# Tuning a nanobody against a bacterial transglycosylase

The target, a transglycosylase from Alphaproteobacteria (possibly one domain of it): MGKVLAACIFMAAQTYGLPPAVLLGIYQIEAGRVGQEVGPNRNGSYDLGPMQINTIWVPELAAQWGVSAGTARHWLRDDPCTNVGVAAWILRTHLDETNDLSRAIAQYHSRTPHIGNGYKYRVIASMKKHGLVKTTR

The starting nanobody: QVQLVESGGGLVQAGGSLRLSCAASGSISGVLIMGWYRQAPGKQRELVAAITVSGKTNYADSVKGRFTISRDNAKNTVYLQMNSLKPGDTAVYYCNLRMLPNGKRYSYWGQGTQVTVSS

Predicted structure:
């Protein structure tokens, strides 16, 4: 992981009041690169950049940023801190709704419980594998 | 909290130049998008230019080629270089700091700086 991307993750975590370890775990599962587009998905969407942000978010982001959909899409794909910041915002949104970080991680991927929980367990397993979760006995 | 302070406005003749500055206090690094908006009397506030932390930019069509947005992340400052000014550029210019869709918590505005372009 590059120094710029790591800095983006820690800054996003601080900005949205999230554990950096969770954002790192999501990044490890998504495994995207700056400038990457993956797709099409079944619904015709693409996943963009390091955190693999789905293009379904582009219209809302364009409206919030006051830019075109094309500009918002390109910033998501090519600007590492914009990409990570969007991921952090999505996670914070779910955390605000659920008031439960574990459930928020699941919902980050899918609101369908068995699908989201599978993702959550993969994120947590990755965090444990990389020493991002402290377990003291 | 973030506070935004604009400076550099004033009266200028058509064809002239001004450089606006917006200094932010507090932690604004990372995922923040900074921009300039303007509002003429009786009109709605409109986007002029926006810039990401890595320097990606966007401009309103009415200012492309004449205005340049830039930022200095070390100083937490965004600049708007305005060249070839026209009377239609007369407005109060507001600095804006935006975060993603829940902008209420992370959307901040300066108090504005007047730009008046005389013919």
């Amino acid at each position: 992981m590059g120094k710029v991307l790591a800095a983006c993750i820690f800054m996003a975590a601080q900005t949205y009041g999230l554990p950096p370890a969770v954002l790192l775990g999501i990044y490890q599962i998504e495994a995207g690169r700056v400038g990457q587009e993956v797709g099409p998905n079944r619904n015709g969407s693409y996943d963009l950049g390091p955190m693999q942000i789905n293009t379904i978010w582009v219209p809302e982001l364009a409206a919030q940023w006051g830019v075109s959909a094309g500009t918002a899409r390109h910033w998501l794909r090519d600007d590492p801190c914009t990409n990570v910041g969007v991921a952090a915002w999505i996670l914070r949104t779910h955390l605000d709704e659920t008031n439960d970080l574990s459930r928020a991680i699941a919902q980050y991927h899918s609101r369908t419980p068995h699908i989201g929980n599978g993702y959550k367990y993969r994120v947590i397993a990755s965090m444990k594998k990389h020493g991002l979760v402290k377990t003291t006995r | 909290q973030v506070q935004l302070v604009e400076s550099g406005g004033g009266l200028v003749q058509a064809g002239g130049s001004l450089r606006l500055s917006c200094a932010a206090s507090g932690s604004i690094s990372g995922v923040l998008i900074m921009g300039w908006y303007r509002q003429a009397p009786g009109k709605q506030r409109e986007l002029v230019a926006a810039i990401t932390v890595s320097g990606k930019t966007n401009y309103a069509d009415s200012v492309k080629g004449r205005f340049t947005i830039s930022r200095d992340n070390a100083k937490n400052t965004v600049y708007l270089q305005m060249n070839s000014l026209k009377p239609g550029d007369t407005a109060v210019y507001y600095c804006n700091l935006r975060m993603l869709p829940n902008g209420k918590r992370y959307s901040y505005w300066g108090q504005g700086t007047q730009v008046t372009v005389s013919s």

The site is a mostly helical surface of the target, where the aromatic rings of Trp65, Trp75 and Trp89 lie among polar residues such as Gln64, Thr71 and Asp79. Every change is made in the nanobody, whose binding loops are CDR1, CDR2 and CDR3. Numbering runs sequentially along each chain, without an antibody numbering scheme. All structures and verdicts here come from computation, not from measurements of affinity.

## Step 1: R98V

Arg98 in CDR3 lies against target Trp65 and hydrogen-bonds to its backbone. What happens with a short, nonpolar valine?

Result: The calculation disfavors it and finds no reliable pose. Valine probably lacks the reach, and its side chain cannot hydrogen-bond.

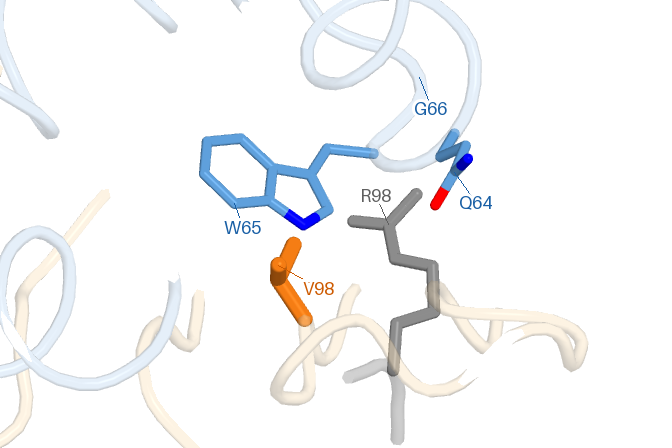
R98V near target Gln64, Trp65 and Gly66, with the old side chain gray, the new one orange and target residues blue. Each close-up shows one of several predicted models, with close polar atoms joined by dashes; a bond that most other predictions lack is treated as absent in the text.

## Step 2: N58F

Asn58 in CDR2 rests on target Thr71 and Trp75. How does an aromatic ring fare there?

Result: It is predicted to impair binding, and the pose becomes uncertain. This spot may need something smaller and more polar.

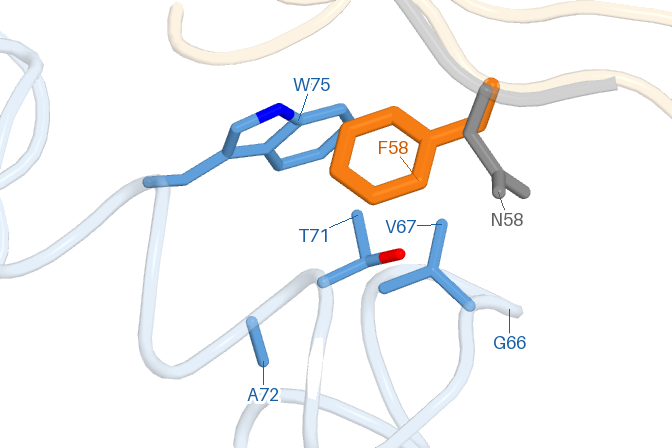
N58F, laid onto the earlier pose, near target Thr71 and Trp75.

## Step 3: R98Q, M99Q, P101S

In CDR3, Arg98 engages target Trp65, Met99 grazes it, and Pro101 sits against target Leu61, Gln64 and Trp89. What do neutral polar replacements do?

Result: The trio is disfavored, with no dependable placement. Losing Arg98 may contribute, but the effects cannot be separated.

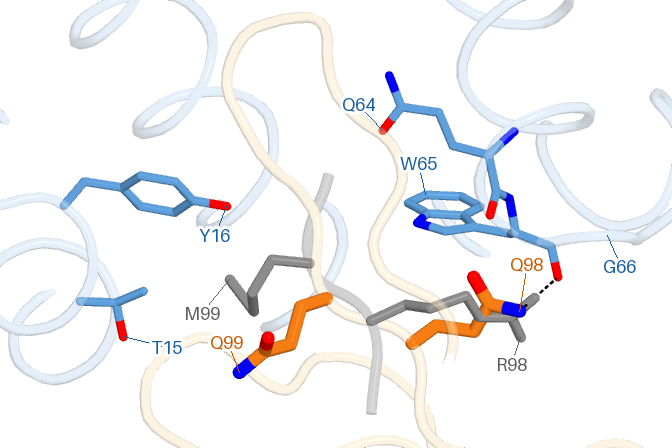
R98Q and M99Q near target Tyr16, Gln64 and Trp65.

## Step 4: I33L

Ile33 in CDR1 contacts target Trp65 and Trp75. Does swapping it for its isomer matter?

Result: Leucine is predicted to impair binding and leaves the pose unresolved. With size and hydrophobicity alike, the position of the branch probably matters.

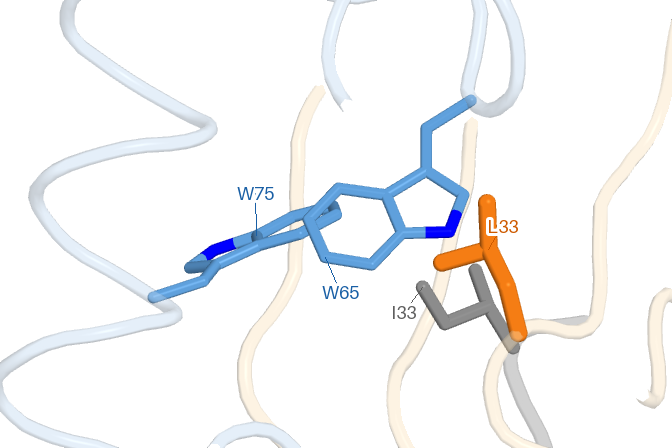
I33L beside target Trp65 and Trp75.

## Step 5: S29Y, V31I, L100R

In CDR1, Ser29 brushes target Met11 and Thr15, and Val31 brushes target Thr15, Cys81 and Gly85. Leu100 in CDR3 presses on target Trp65, Gly85 and Val86. What comes of enlarging all three?

Result: The calculation disfavors the set and cannot place it reliably. A charge on that nonpolar patch is one possible cause.

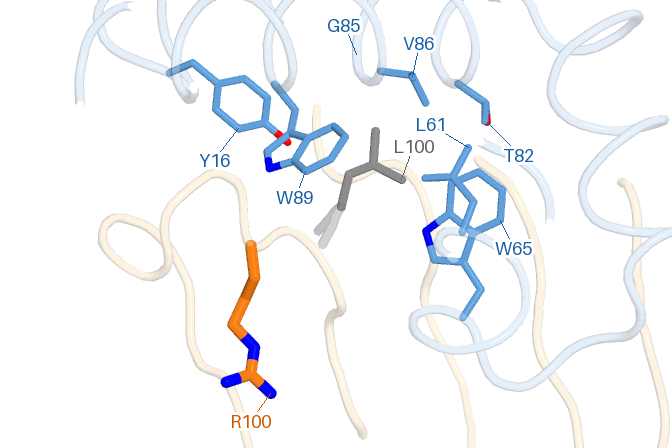
L100R, laid onto the earlier pose, near target Trp65, Gly85 and Val86.

## Step 6: L100K

Now Leu100 alone changes. How does lysine suit its patch of target Trp65, Gly85 and Val86?

Result: Binding is predicted to suffer, and no convincing pose emerges. Lysine probably gives up leucine's fit while bringing a charge into nonpolar surroundings.

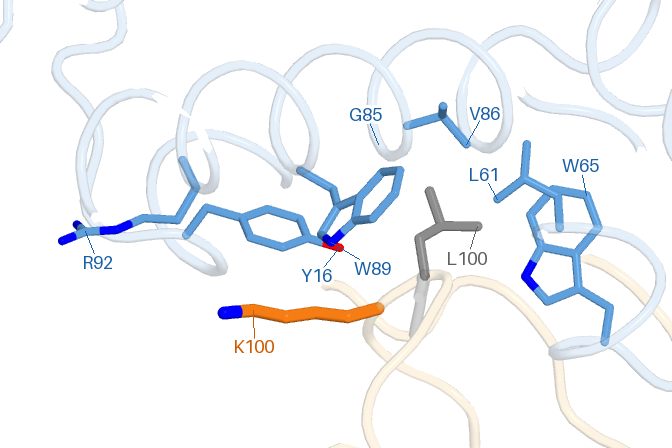
L100K near target Trp65, Val86 and Trp89.

## Step 7: S54R

Ser54 in CDR2 hydrogen-bonds to target Asp79. What does arginine do beside this acid?

Result: It is disfavored, and the placement is unclear. Opposite charges attract, but serine's short hydroxyl may match the geometry better.

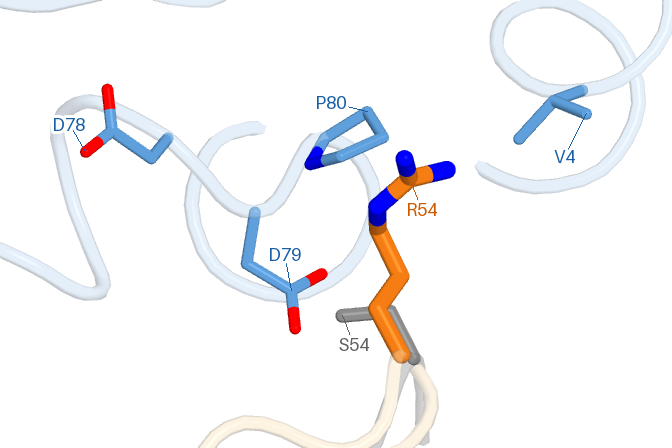
S54R near target Asp78 and Asp79.

## Step 8: R98Y

Tyrosine offers a ring and a hydroxyl. How does it compare with Arg98, which contacts both the side chain and backbone of target Trp65?

Result: The change is predicted to impair binding, with no trustworthy pose. Every replacement tried here has lost ground, suggesting that arginine's long, hydrogen-bonding side chain matters.

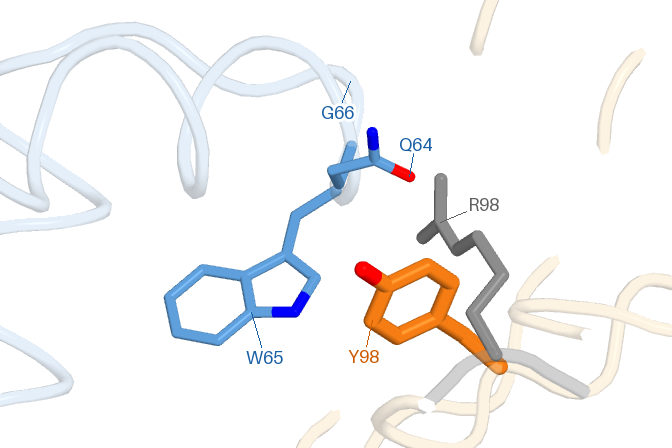
R98Y beside target Gln64, Trp65 and Gly66.

## Step 9: T52Y, S54A, L100I

Thr52 in CDR2 rests on target Trp75 and, like Ser54, hydrogen-bonds to target Asp79. Leu100 covers target Trp65, Gly85 and Val86. What follows from changing them together?

Result: The combination is disfavored and yields no firm pose. Losing the small hydroxyl residues at Asp79 is a plausible cause, though isoleucine may also fit poorly.

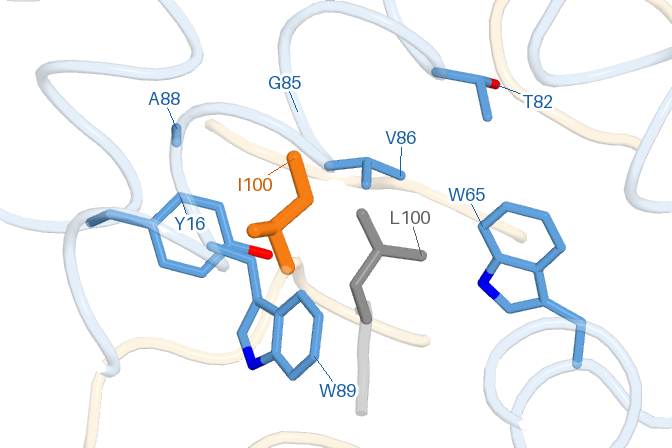
L100I, laid onto the earlier pose, near target Trp65, Val86 and Trp89.

## Step 10: P101A

Pro101 lies against target Leu61, Gln64 and Trp89, and its ring constrains the CDR3 backbone. What does alanine do?

Result: It is strongly favored by the calculation and becomes the best design so far. Ala101 only skims target Tyr16 and Trp89, but the pose shifts. The backbones of nanobody Val31 and Leu100 now hydrogen-bond to Tyr16, and Val31 meets target Val86. Val53 leaves target Cys81, and Leu100 leaves target Gly85. Removing proline may let the loop settle differently, although serine brought no gain amid the other changes of step 3.

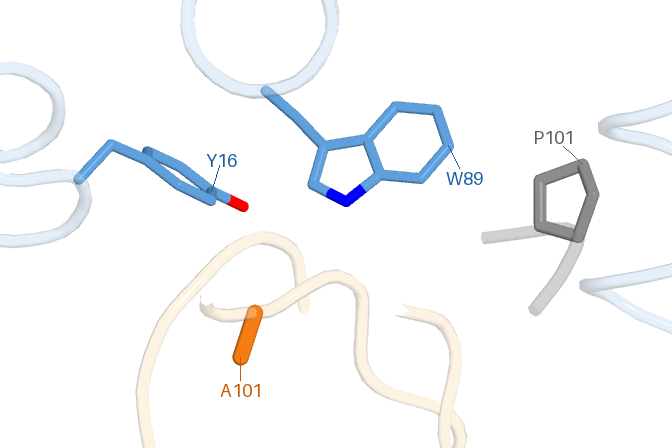
P101A near target Tyr16 and Trp89, with the earlier nanobody laid onto the variant's pose.

## Step 11: S54N, K56V, A101H

Ser54 bonds to target Asp79, Lys56 in CDR2 lies along target Trp75, Asp78 and Asp79, and Ala101 skims target Tyr16 and Trp89. How does this set fare?

Result: It is predicted to impair binding severely, leaving no credible pose. Removing a positive charge beside the aspartates could hurt, as could the added bulk at 54 or 101.

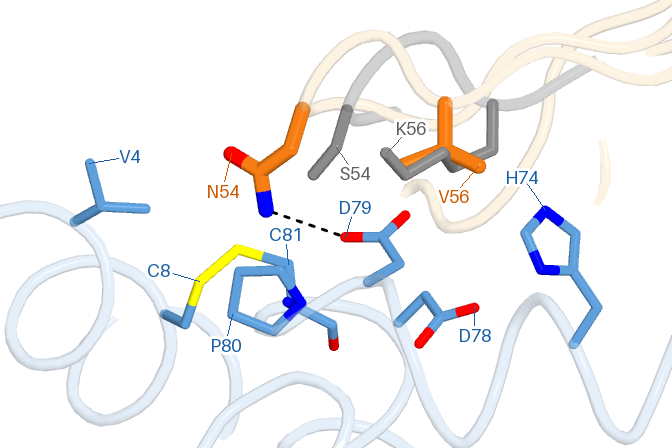
K56V and S54N near target Asp78 and Asp79.

## Step 12: N102G

Asn102 in CDR3 makes only glancing contact with target Tyr16, Arg92 and Asp96. What if its side chain goes?

Result: The calculation favors glycine, and this is now the best design so far. The Gly102 backbone hydrogen-bonds to target Trp89, perhaps because the loop can bend more freely.

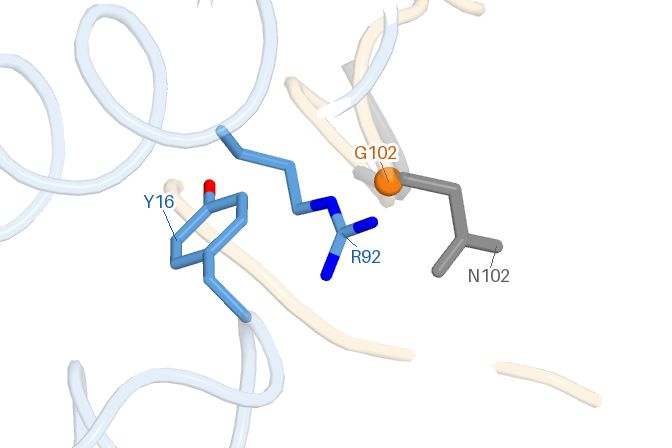
N102G near target Tyr16 and Arg92.

## Step 13: V53G, N58D, G103S

In CDR2, Val53 has no lasting target contact, while Asn58 hydrogen-bonds to target Thr71 and rests on target Trp75. Gly103 in CDR3 grazes target Trp89, Arg92, Thr93 and Asp96. What is their joint effect?

Result: Together they are predicted to improve binding, and all are carried forward. Gly53 stays off the target, and Asp58 keeps asparagine's contacts. Ser103 settles against Arg92, Thr93 and Asp96 and hydrogen-bonds to Asp96, while Gly102 loses its bond to Trp89. Serine's contacts may explain the gain, but no variant isolates it.

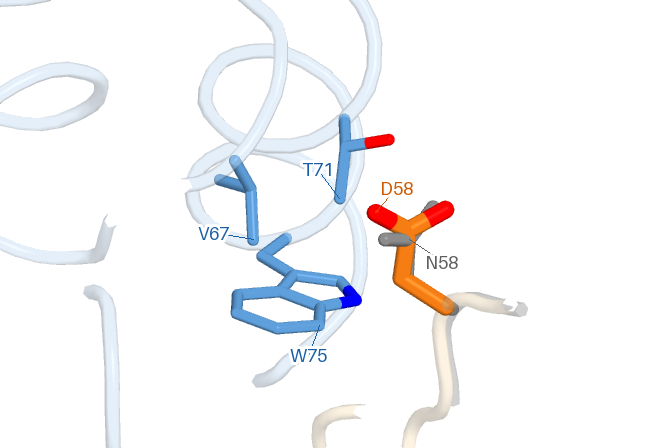
N58D beside target Val67, Thr71 and Trp75.

## Step 14: L100R, R105L, Y106E

In CDR3, Leu100 and Arg105 now lie against target Gln64 and Trp89, and Arg105 forms a salt bridge with target Glu60. The backbones of Leu100 and Tyr106 bond to target Tyr16 and Gln64, respectively. What does rearranging the charges do?

Result: The calculation strongly disfavors it and settles on no clear pose. Leu105 cannot form the salt bridge and position 100 is again charged, so several causes are plausible.

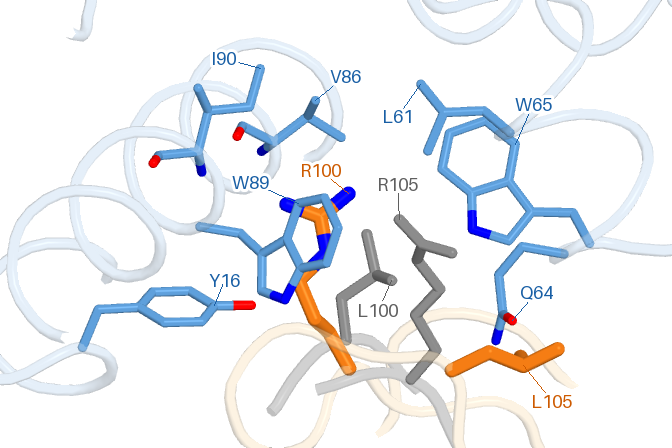
L100R and R105L, laid onto the earlier pose, near target Gln64, Trp65 and Trp89.

## Step 15: S103N

Ser103 touches target Arg92, Thr93 and Asp96, hydrogen-bonding to the last. How does an amide compare?

Result: Predicted binding is essentially unchanged, so serine stays. Asn103 loses the Arg92 contact but keeps Thr93 and the bond to Asp96, suggesting that either small donor serves.

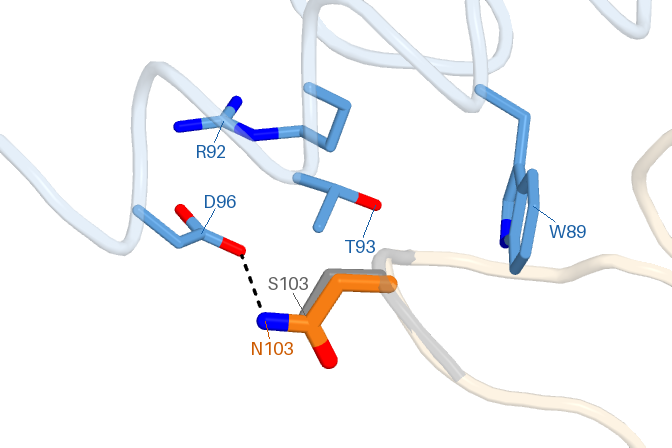
S103N near target Arg92, Thr93 and Asp96.

## Step 16: G102F

Gly102 lightly touches target Tyr16, Trp89 and Arg92. What happens with a phenyl ring here?

Result: It is predicted to impair binding greatly. Phe102 rests on Trp89, nanobody Leu47 and Asp58 reach target Val67, and Leu100 meets target Trp65. However, Val31 loses its bond to Tyr16, and Ser103 loses both its contact with target Thr93 and its bond to target Asp96. The ring probably displaces the loop, costing more than the extra packing repays.

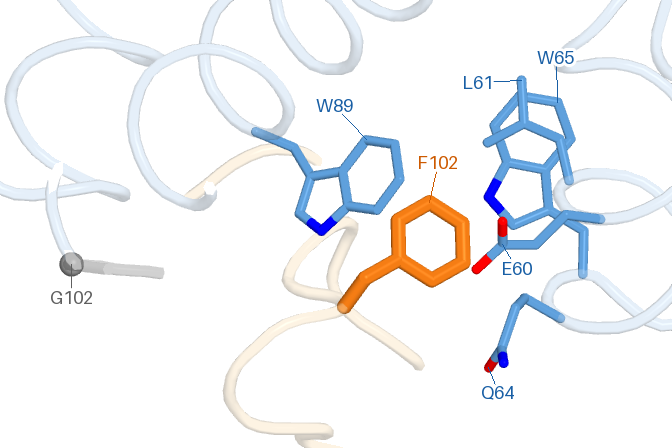
G102F near target Gln64, Trp65 and Trp89, with the earlier nanobody laid onto the variant's pose.

## What this target wants

The best design overall comes from step 13 and carries V53G, N58D, P101A, N102G and G103S. The calculation favors it strongly over the start and models its interface with confidence.

Its sequence: QVQLVESGGGLVQAGGSLRLSCAASGSISGVLIMGWYRQAPGKQRELVAAITGSGKTDYADSVKGRFTISRDNAKNTVYLQMNSLKPGDTAVYYCNLRMLAGSKRYSYWGQGTQVTVSS

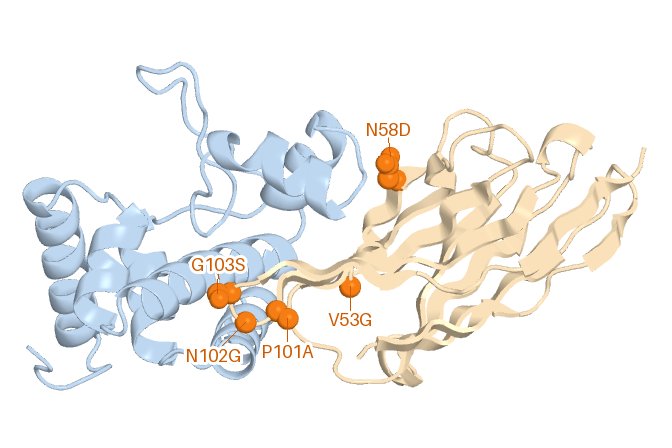
The final complex, with the target pale blue, the nanobody pale orange and side chains that differ from the start as orange spheres.

In CDR1 and CDR2, the predictions favor Ile33 against target Trp65 and Trp75, and a compact polar residue at 58 by target Thr71. They also favor keeping the hydroxyls of Thr52 and Ser54 at target Asp79, with Lys56 alongside, though 52 and 56 were changed only in combinations.

In CDR3, they favor Arg98, which ends up lying on target Trp65 and bonding to the Gln64 backbone, and nonpolar Leu100 against target Gln64 and Trp89. Alanine at 101 and glycine at 102 suit the loop, and a small donor at 103 serves target Asp96. The model also pairs Arg105 with target Glu60 and anchors the nanobody backbone to target Tyr16 (from Val31 and Leu100), Trp89 (from Lys104) and Gln64 (from Tyr106).

The predictions argue against proline at 101, a positive charge at 100, arginine at 54, phenylalanine at 58 or 102, and replacing Ile33 or Arg98.